The target is ribonuclease VapC from Actinomycetes.

Target sequence: MIVIADTSGLLAAIDRDDKEHNAARTAIARASLLVISPMVLAELDYLVAKHFGEDTAMAVSDNLATRTRKRDYEIAEITADLLVEAKAVRSRYRSLELGLTDAANVVLAARYSTDAILTLDRRHFRTAQPIAGVHTAFRLLPDDLEA

Starting minibinder sequence: SVTLAIVEGAKERADRVTDPELKRIYRIDADLIEDTFFGGDAVAARADFEALAAAHPGDKAAQRARLDEIRRRYRGQDYVDELVDALEHRYGLN

Modelled complex:
């Protein structure tokens, strides 16, 4: 399955002390492709540097670059058309106060024809719905991961 | 190999540190280095073995059996023999 990565899910996979650490790593290992937006990369870099230091943030960047070269991960392209679609998502779910990053992940799920999002943000992604295809709800990994 | 020695060095650095917060950070760093060079299967295999060793610290027979299982599970992958040899050395099973 193709999985859209959110910041909280990636951070859980890095942080050994996160209750969801092992489950997040399992979800990543089962993905055929992990799609990561540049906005998620920027958020992840900030949080890793803040919590674990600059050297660890640089090691994360090295890992992401290596896994992307191997085609395990993909850094998504953000275009003007994607930003327009993300604004439409933010307007549809105005009461959730979705940021650009969350709204972009909703658009990317449609573009990659997947319902799977790696995230711990249940409030936003249990309410927001897929905007294209046959899916009626997101699969939130690792929560929805089958045993 | 040189890449496995780098991974083992990162693990040894984490083990030498007594400050809990710094030890946590160095363990994260070691996981990232291992995943980068050998992939997530290597990180998972080491974690699987270390969890068993922590649960049964004196049971060398159980520890050897788990390393044999890891070698079978990942047969044909270049890192397997090097990883198992490093774990045997680290846990006194050689």
């Amino acid at each position: 399955m193709i999985v859209i990565a959110d910041t909280s899910g990636l951070l859980a996979a890095i942080d050994r002390d996160d209750k969801e650490h092992n489950a997040a790593r399992t979800a990543i290992a089962r993905a055929s492709l992990l799609v990561i937006s540049p906005m998620v990369l920027a958020e992840l870099d900030y949080l890793v540097a803040k919590h674990f230091g600059e050297d660890t943030a640089m090691a994360v960047s090295d890992n992401l670059a290596t896994r992307t070269r191997k085609r395990d991960y993909e850094i998504a392209e953000i275009t003007a058309d994607l930003l327009v679609e993300a604004k439409a998502v933010r307007s549809r779910y105005r009461s959730l106060e979705l940021g650009l990053t969350d709204a972009a992940n909703v658009v990317l799920a449609a573009r990659y024809s997947t319902d799977a999002i790696l995230t711990l943000d249940r409030r936003h992604f249990r309410t927001a719905q897929p905007i294209a295809g046959v899916h009626t709800a997101f699969r939130l990994l690792p929560d929805d991961l089958e045993a | 190999s040189v890449t496995l020695a780098i991974v083992e060095g990162a693990k040894e650095r984490a083990d030498r540190v007594t400050d809990p917060e710094l030890k946590r950070i160095y363990r994260i760093d070691a996981d990232l280095i291992e995943d980068t060079f050998f992939g997530g299967d290597a990180v998972a295999a080491r974690a699987d073995f270390e969890a068993l060793a922590a649960a049964h610290p004196g049971d060398k027979a159980a520890q050897r059996a788990r390393l044999d299982e890891i070698r079978r599970r990942y047969r044909g992958q270049d890192y397997v023999d090097e990883l198992v040899d490093a774990l045997e050395h680290r846990y006194g099973l050689n």

All structures and binding effects described here come from computation rather than experiment.

The first variant changes the binder from I to Q at position 25, I to M at position 28 and T to K at position 36. Predicted binding is much weaker than for the starting design, which serves as the baseline until a variant improves on it. In the binder's second helix, I25 and I28 originally rest against target F52, while T36 hydrogen-bonds to target N63 and touches T66. The variant cannot be placed reliably on the target, perhaps because both patches are disturbed at once.

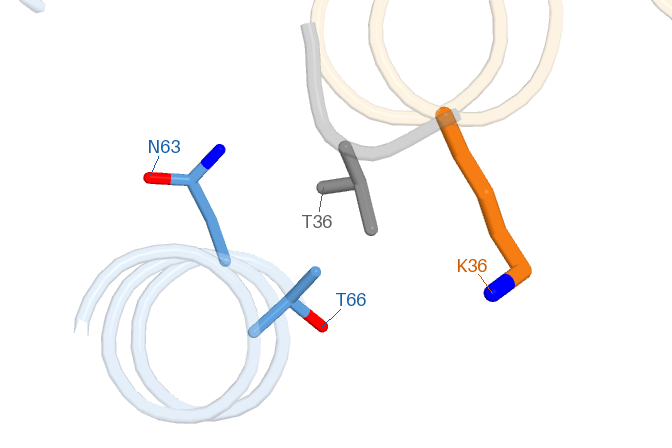
T to K at position 36, overlaid on the baseline pose near target N63 and T66, with the old side chain gray, the new one orange and target residues blue. These views use one predicted model apiece and draw its polar contacts as dashes; the text counts only contacts that most of the models share.

Changing R to I at position 24, R to A at position 27 and I to D at position 28 is predicted to destabilize the complex severely. No dependable binding geometry emerges. Isoleucine cannot reproduce the salt bridges from binder R24 to target D15 and D17, and aspartate would put a charge against the nonpolar ring of target F52.

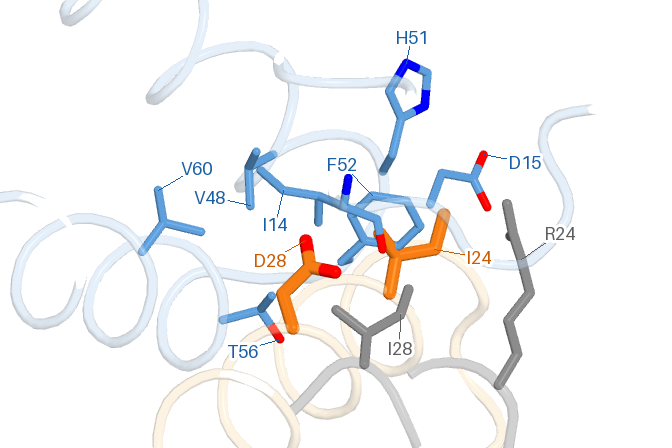
R to I at position 24 and I to D at position 28, overlaid near target D15 and F52.

With R to T at position 24, R to D at position 27 and I to Y at position 28, the modelled interaction gets much weaker. Binder R27 lies near the similarly charged target R16, so an acid there looks attractive. Any benefit may be outweighed by losing the binder's R24 salt bridges or crowding target F52, although the new contacts are uncertain.

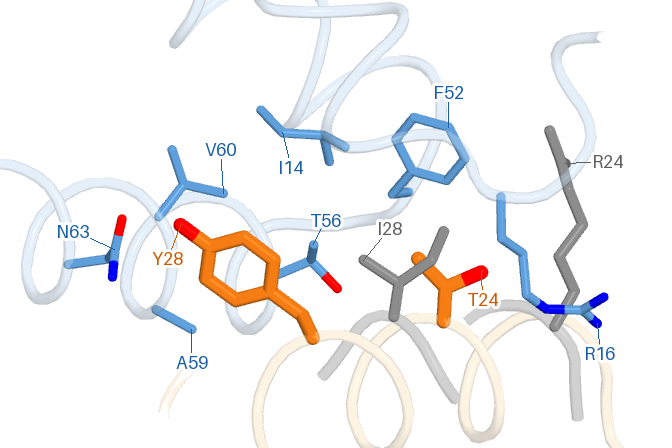
I to Y at position 28 and R to T at position 24, with target R16, F52 and T56.

The next variant combines R to Y at position 27, I to H at position 28 and V to E at position 43. Predicted binding is sharply reduced, with no reliable placement. The replacements alter side chains that lie against target R16, F52 and R25, respectively. Polar histidine may suit target F52 poorly, but its effect is not isolated.

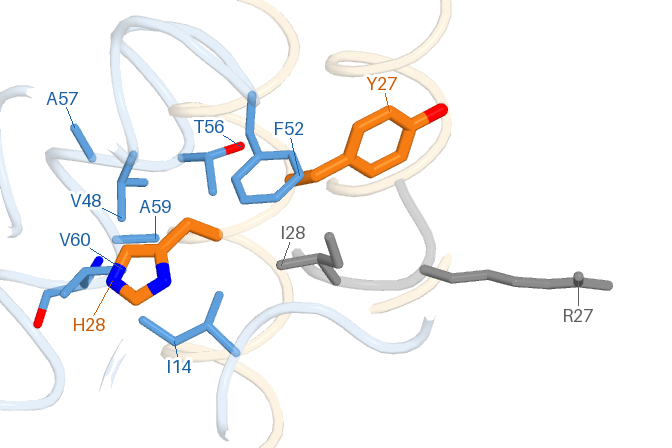
I to H at position 28 and R to Y at position 27, overlaid near target I14, F52 and V60.

Together, D to Q at position 29, G to S at position 39 and E to Q at position 82 are expected to hurt binding. Of the original residues, only binder D29 has a steady contact, a hydrogen bond to target T56. The variant's position on the target is unresolved, so contacts do not identify the cause.

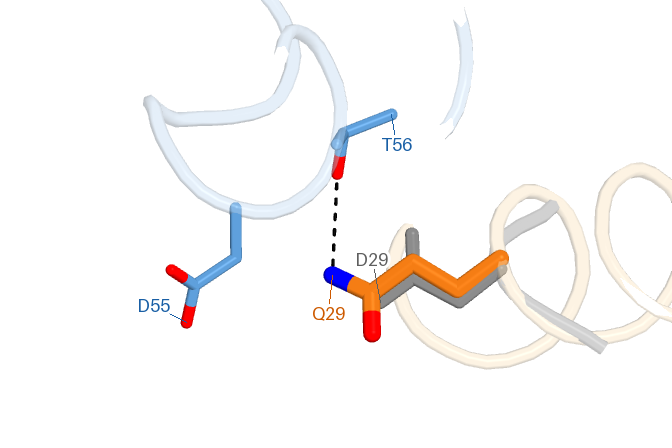
D to Q at position 29, beside target D55 and T56.

Changing K to E at position 11, R to D at position 27 and G to K at position 40 makes predicted binding far weaker. Reversing the binder's positive charges near target R16 might seem helpful, yet no clear binding mode results. The packing of binder R27 may matter, or lysine may fit badly where glycine only brushes target R25 and R67.

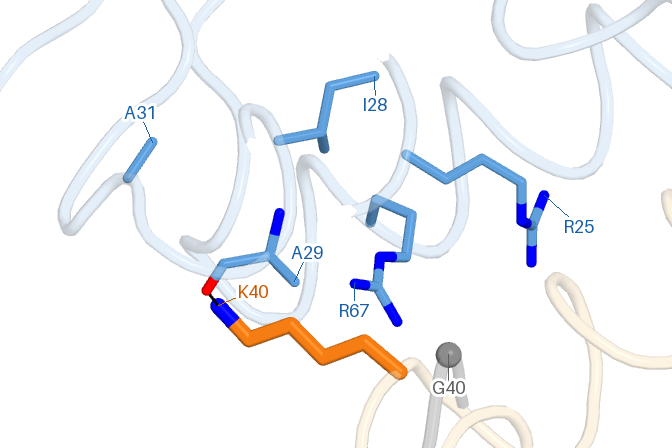
G to K at position 40, with target R25, A29 and R67.

A variant with R to H at position 24, L to F at position 32 and D to S at position 35 has greatly reduced predicted binding. Its geometry is uncertain. It gives up the charged groups that pair with target D15, D17 and R67, and phenylalanine may be too bulky for the spot leucine occupies against target A59 and V60.

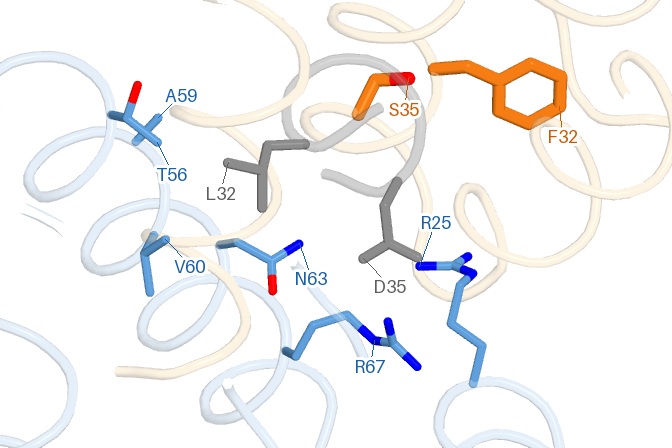
D to S at position 35 and L to F at position 32, overlaid near target A59, V60, N63 and R67.

The replacements L to Y at position 32, T to H at position 36 and V to Q at position 43 are predicted to destabilize the complex strongly. The binder finds no convincing orientation. Rings in place of leucine and threonine could crowd the target helix bearing A59, V60, N63 and T66.

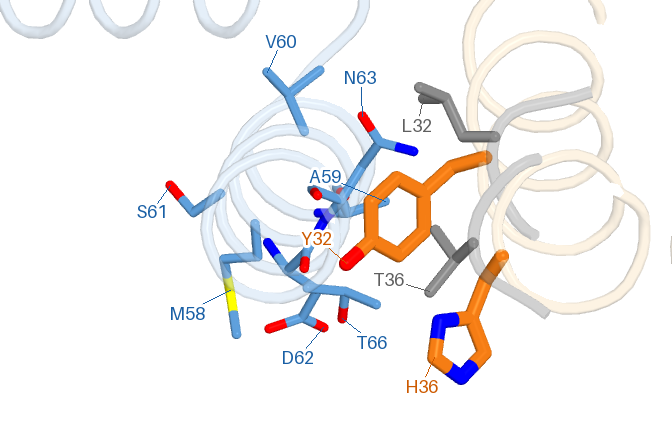
T to H at position 36 and L to Y at position 32, overlaid near target A59, V60, N63 and T66.

With D to Q at position 29, L to I at position 32 and A to Q at position 47, predicted binding is improved, and all three enter the baseline. Binder Q29 keeps the hydrogen bond to target T56 and adds packing against it, while I32 still covers target A59 and V60. In the binder's third helix, Q47 gains a hydrogen bond to target H21, and the unchanged E50 forms a salt bridge with target R16. This broader interface plausibly explains the gain, though no single replacement can be credited. Glutamine at position 29, part of an earlier losing variant, is evidently acceptable in this combination.

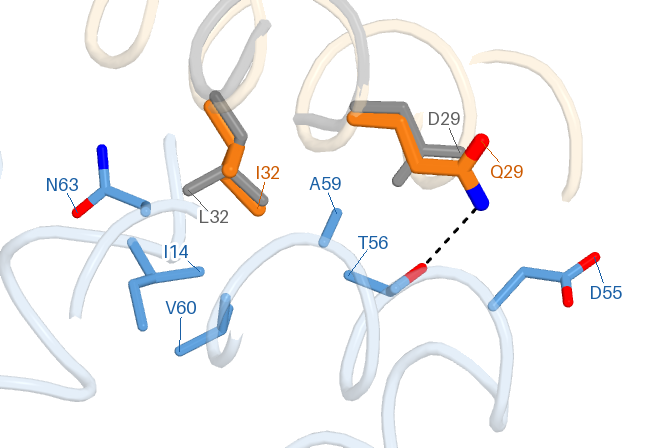
L to I at position 32 and D to Q at position 29, with target T56, A59 and V60.

On its own, V to D at position 43 leaves predicted binding essentially unchanged, and it is not carried forward. The binder shifts, and D43 trades valine's contact with target R25 for packing on target A29 and a salt bridge to R67. Other contacts appear, including a backbone hydrogen bond between binder T36 and target K70. However, binder D35 loses a salt bridge to target R25, and binder Q47 its hydrogen bond to target H21, so gains and losses seem to cancel.

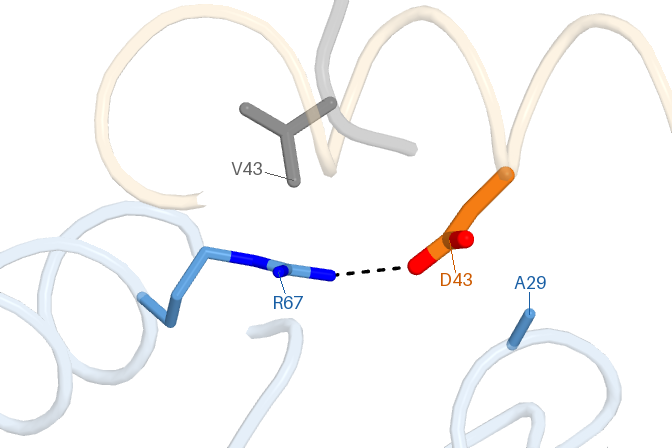
V to D at position 43, with the earlier binder overlaid on the new pose near target A29 and R67.

Combining D to E at position 35, T to W at position 36 and F to E at position 37 is expected to hurt binding badly. In the baseline, binder D35 bridges target R25 and R67, and both D35 and T36 hydrogen-bond to target N63. The variant has no trustworthy bound arrangement. Larger side chains may disrupt this network even with the acid retained, and losing binder F37 could affect the fold.

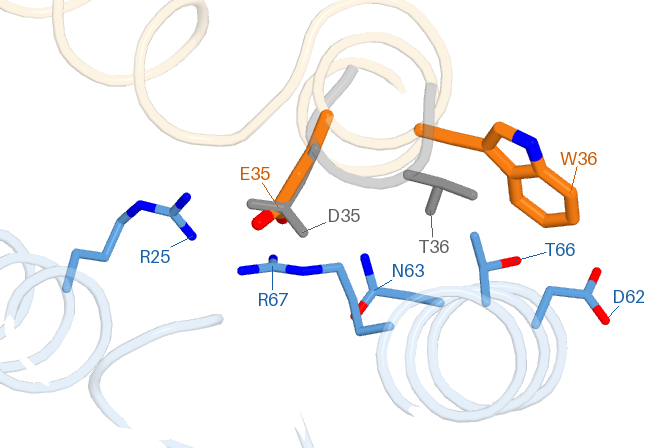
T to W at position 36 and D to E at position 35, overlaid near target R25, N63, T66 and R67.

After I to V at position 25, D to Q at position 35 and Q to H at position 47, the modelled interaction gets far weaker. New contacts cannot be assigned with confidence. Neutral glutamine cannot form salt bridges with target R25 and R67, a likely cost, and contacts with target F52 and H21 may suffer too.

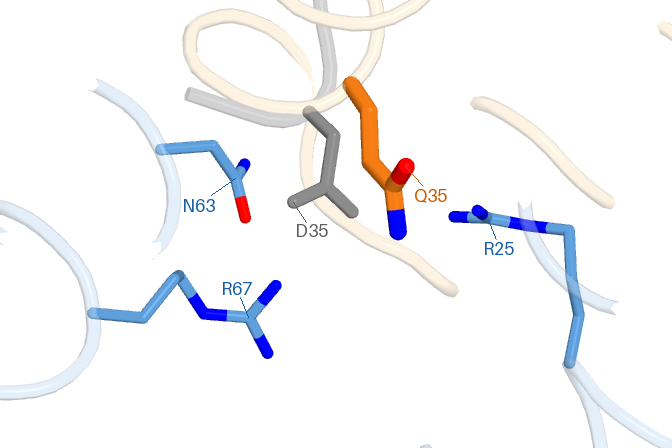
D to Q at position 35, overlaid near target R25, N63 and R67.

The single replacement K to Y at position 11 is predicted to stabilize the complex and joins the baseline. Lysine in the binder's first helix holds a positive charge near target R16, whereas tyrosine is neutral and only grazes it. Relief of repulsion is therefore a likelier explanation than new packing. The gain comes even though binder R24 stops resting on target F52.

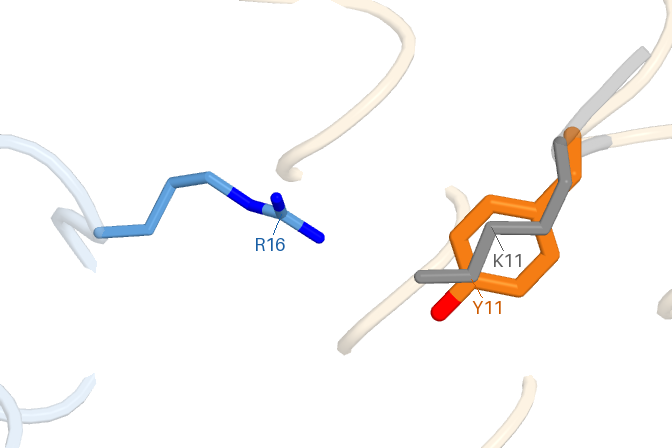
K to Y at position 11, beside target R16.

The next variant carries L to A at position 4, V to T at position 17 and I to V at position 28. Predicted binding is stronger, and this becomes the baseline. Binder V28 still contacts target F52, and binder R24 regains its packing on that ring, perhaps because valine leaves more room. Positions 4 and 17 make no persistent target contact, but could contribute indirectly.

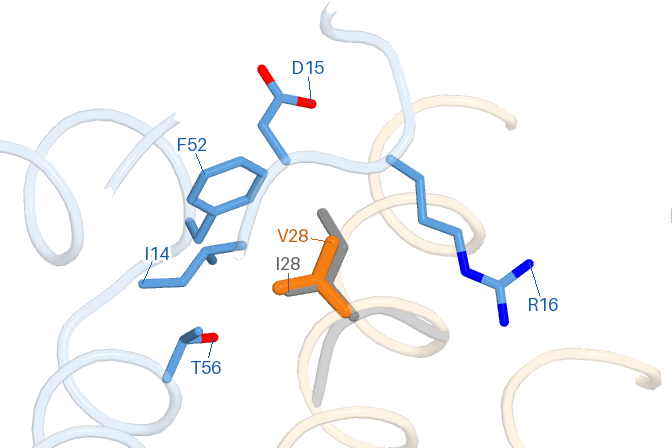
I to V at position 28, with target I14, R16 and F52.

With R to P at position 24, V to L at position 43 and Q to M at position 47, predicted binding is reduced. Proline scarcely reaches target D17, forfeits arginine's salt bridges and may strain the helix. Binder L43 maintains the contact with target R25, while M47 touches target H21 without hydrogen-bonding. The lost polar interactions probably account for the decline.

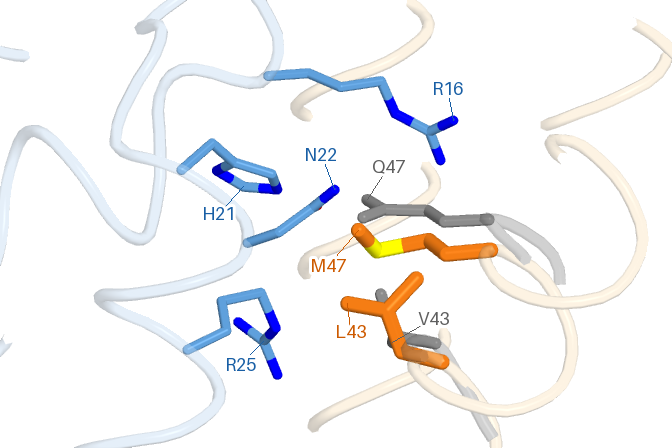
Q to M at position 47 and V to L at position 43, with target R16, H21 and R25.

Changing V to I at position 28, Q to A at position 47 and E to R at position 88 weakens the modelled interaction. Binder I28 touches target R16 as well as F52, but alanine loses glutamine's contacts with target R16 and H21, which may be the greater effect. Position 88 has no steady target contact in either form.

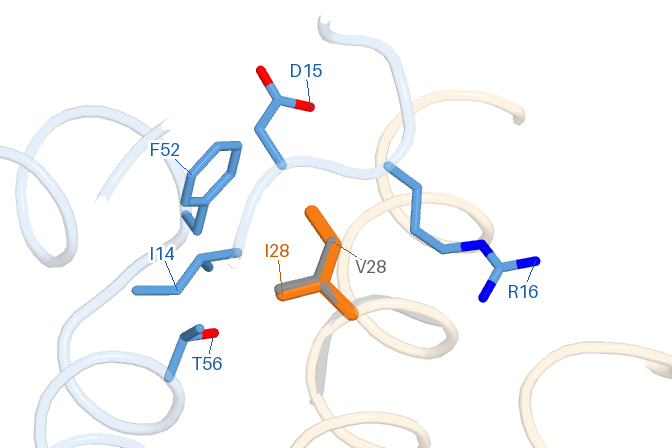
V to I at position 28, with target D15, R16 and F52.

The combination of L to K at position 22, V to I at position 28 and Q to A at position 47 is expected to hurt binding. Position 22 does not steadily engage the target. Position 47 again loses its contacts, and although binder I28 reaches target R16 and F52, binder R24 comes off that ring. The repeated decline points to one or both replacements shared with the preceding variant.

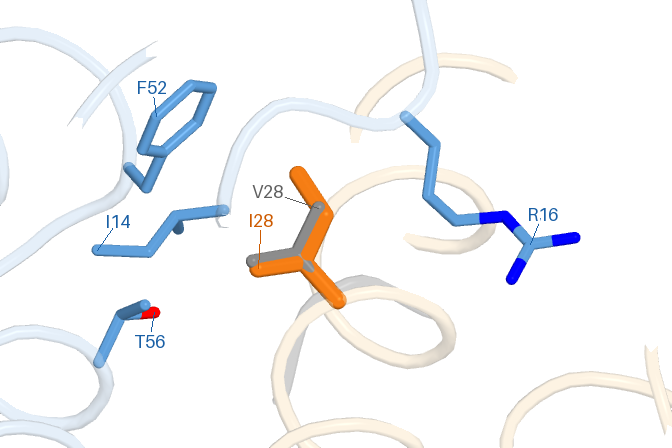
V to I at position 28, with target I14, R16, F52 and T56.

For I to A at position 25, D to H at position 35 and Q to A at position 47, predicted binding is much weaker. No well-defined complex is obtained. The replacements probably erode the packing on target F52, the salt bridges to target R25 and R67, and the hydrogen bond to target H21 together.

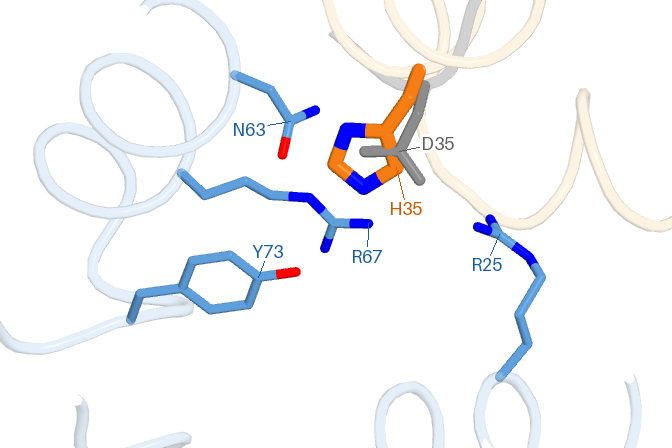
D to H at position 35, overlaid near target R25, N63 and R67.

The best design overall carries the new residues A4, Y11, T17, V28, Q29, I32 and Q47. Its predicted binding is far stronger than that of the starting design, and its interface is modelled with confidence.

Final sequence: SVTAAIVEGAYERADRTTDPELKRIYRVQADIIEDTFFGGDAVAARQDFEALAAAHPGDKAAQRARLDEIRRRYRGQDYVDELVDALEHRYGLN

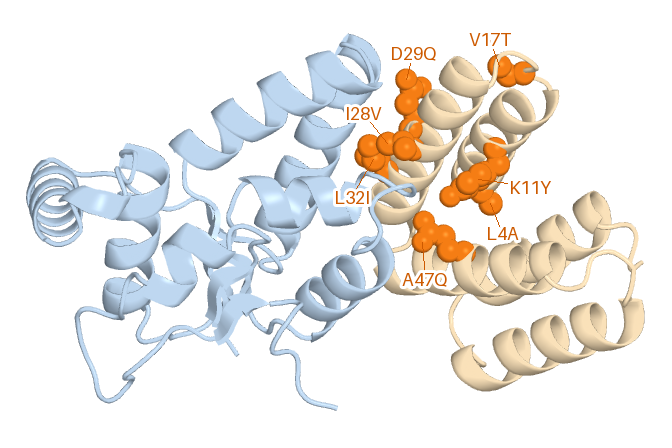
The whole final complex, with the target pale blue, the binder pale orange and side chains that differ from the start as orange spheres.

Against this target, the predictions favor a binder helix with compact nonpolar side chains between charged anchors. Binder I25 and V28 cover target F52, and binder I32 covers target A59 and V60. At one end, arginine at position 24 pairs with target D15 and D17. At the other, aspartate at position 35 pairs with target R25 and R67 and joins a small polar threonine at position 36 in hydrogen-bonding to target N63.

Around this core, the predictions favor glutamines at positions 29 and 47, which reach target T56 and H21. Target R16 is met by the binder acids D31 and E50, and neutral tyrosine is preferred to lysine at nearby position 11. Binder R27 remains against target R16 despite its charge, though it is never replaced alone. Position 43 accepts either valine or aspartate.

The predictions disfavor removing either charged anchor, placing rings or charges at positions 28, 32 or 36 as tried here, and trimming position 47 to alanine. These cautions come from variants with several replacements, so they apply more firmly to the combinations than to any one side chain.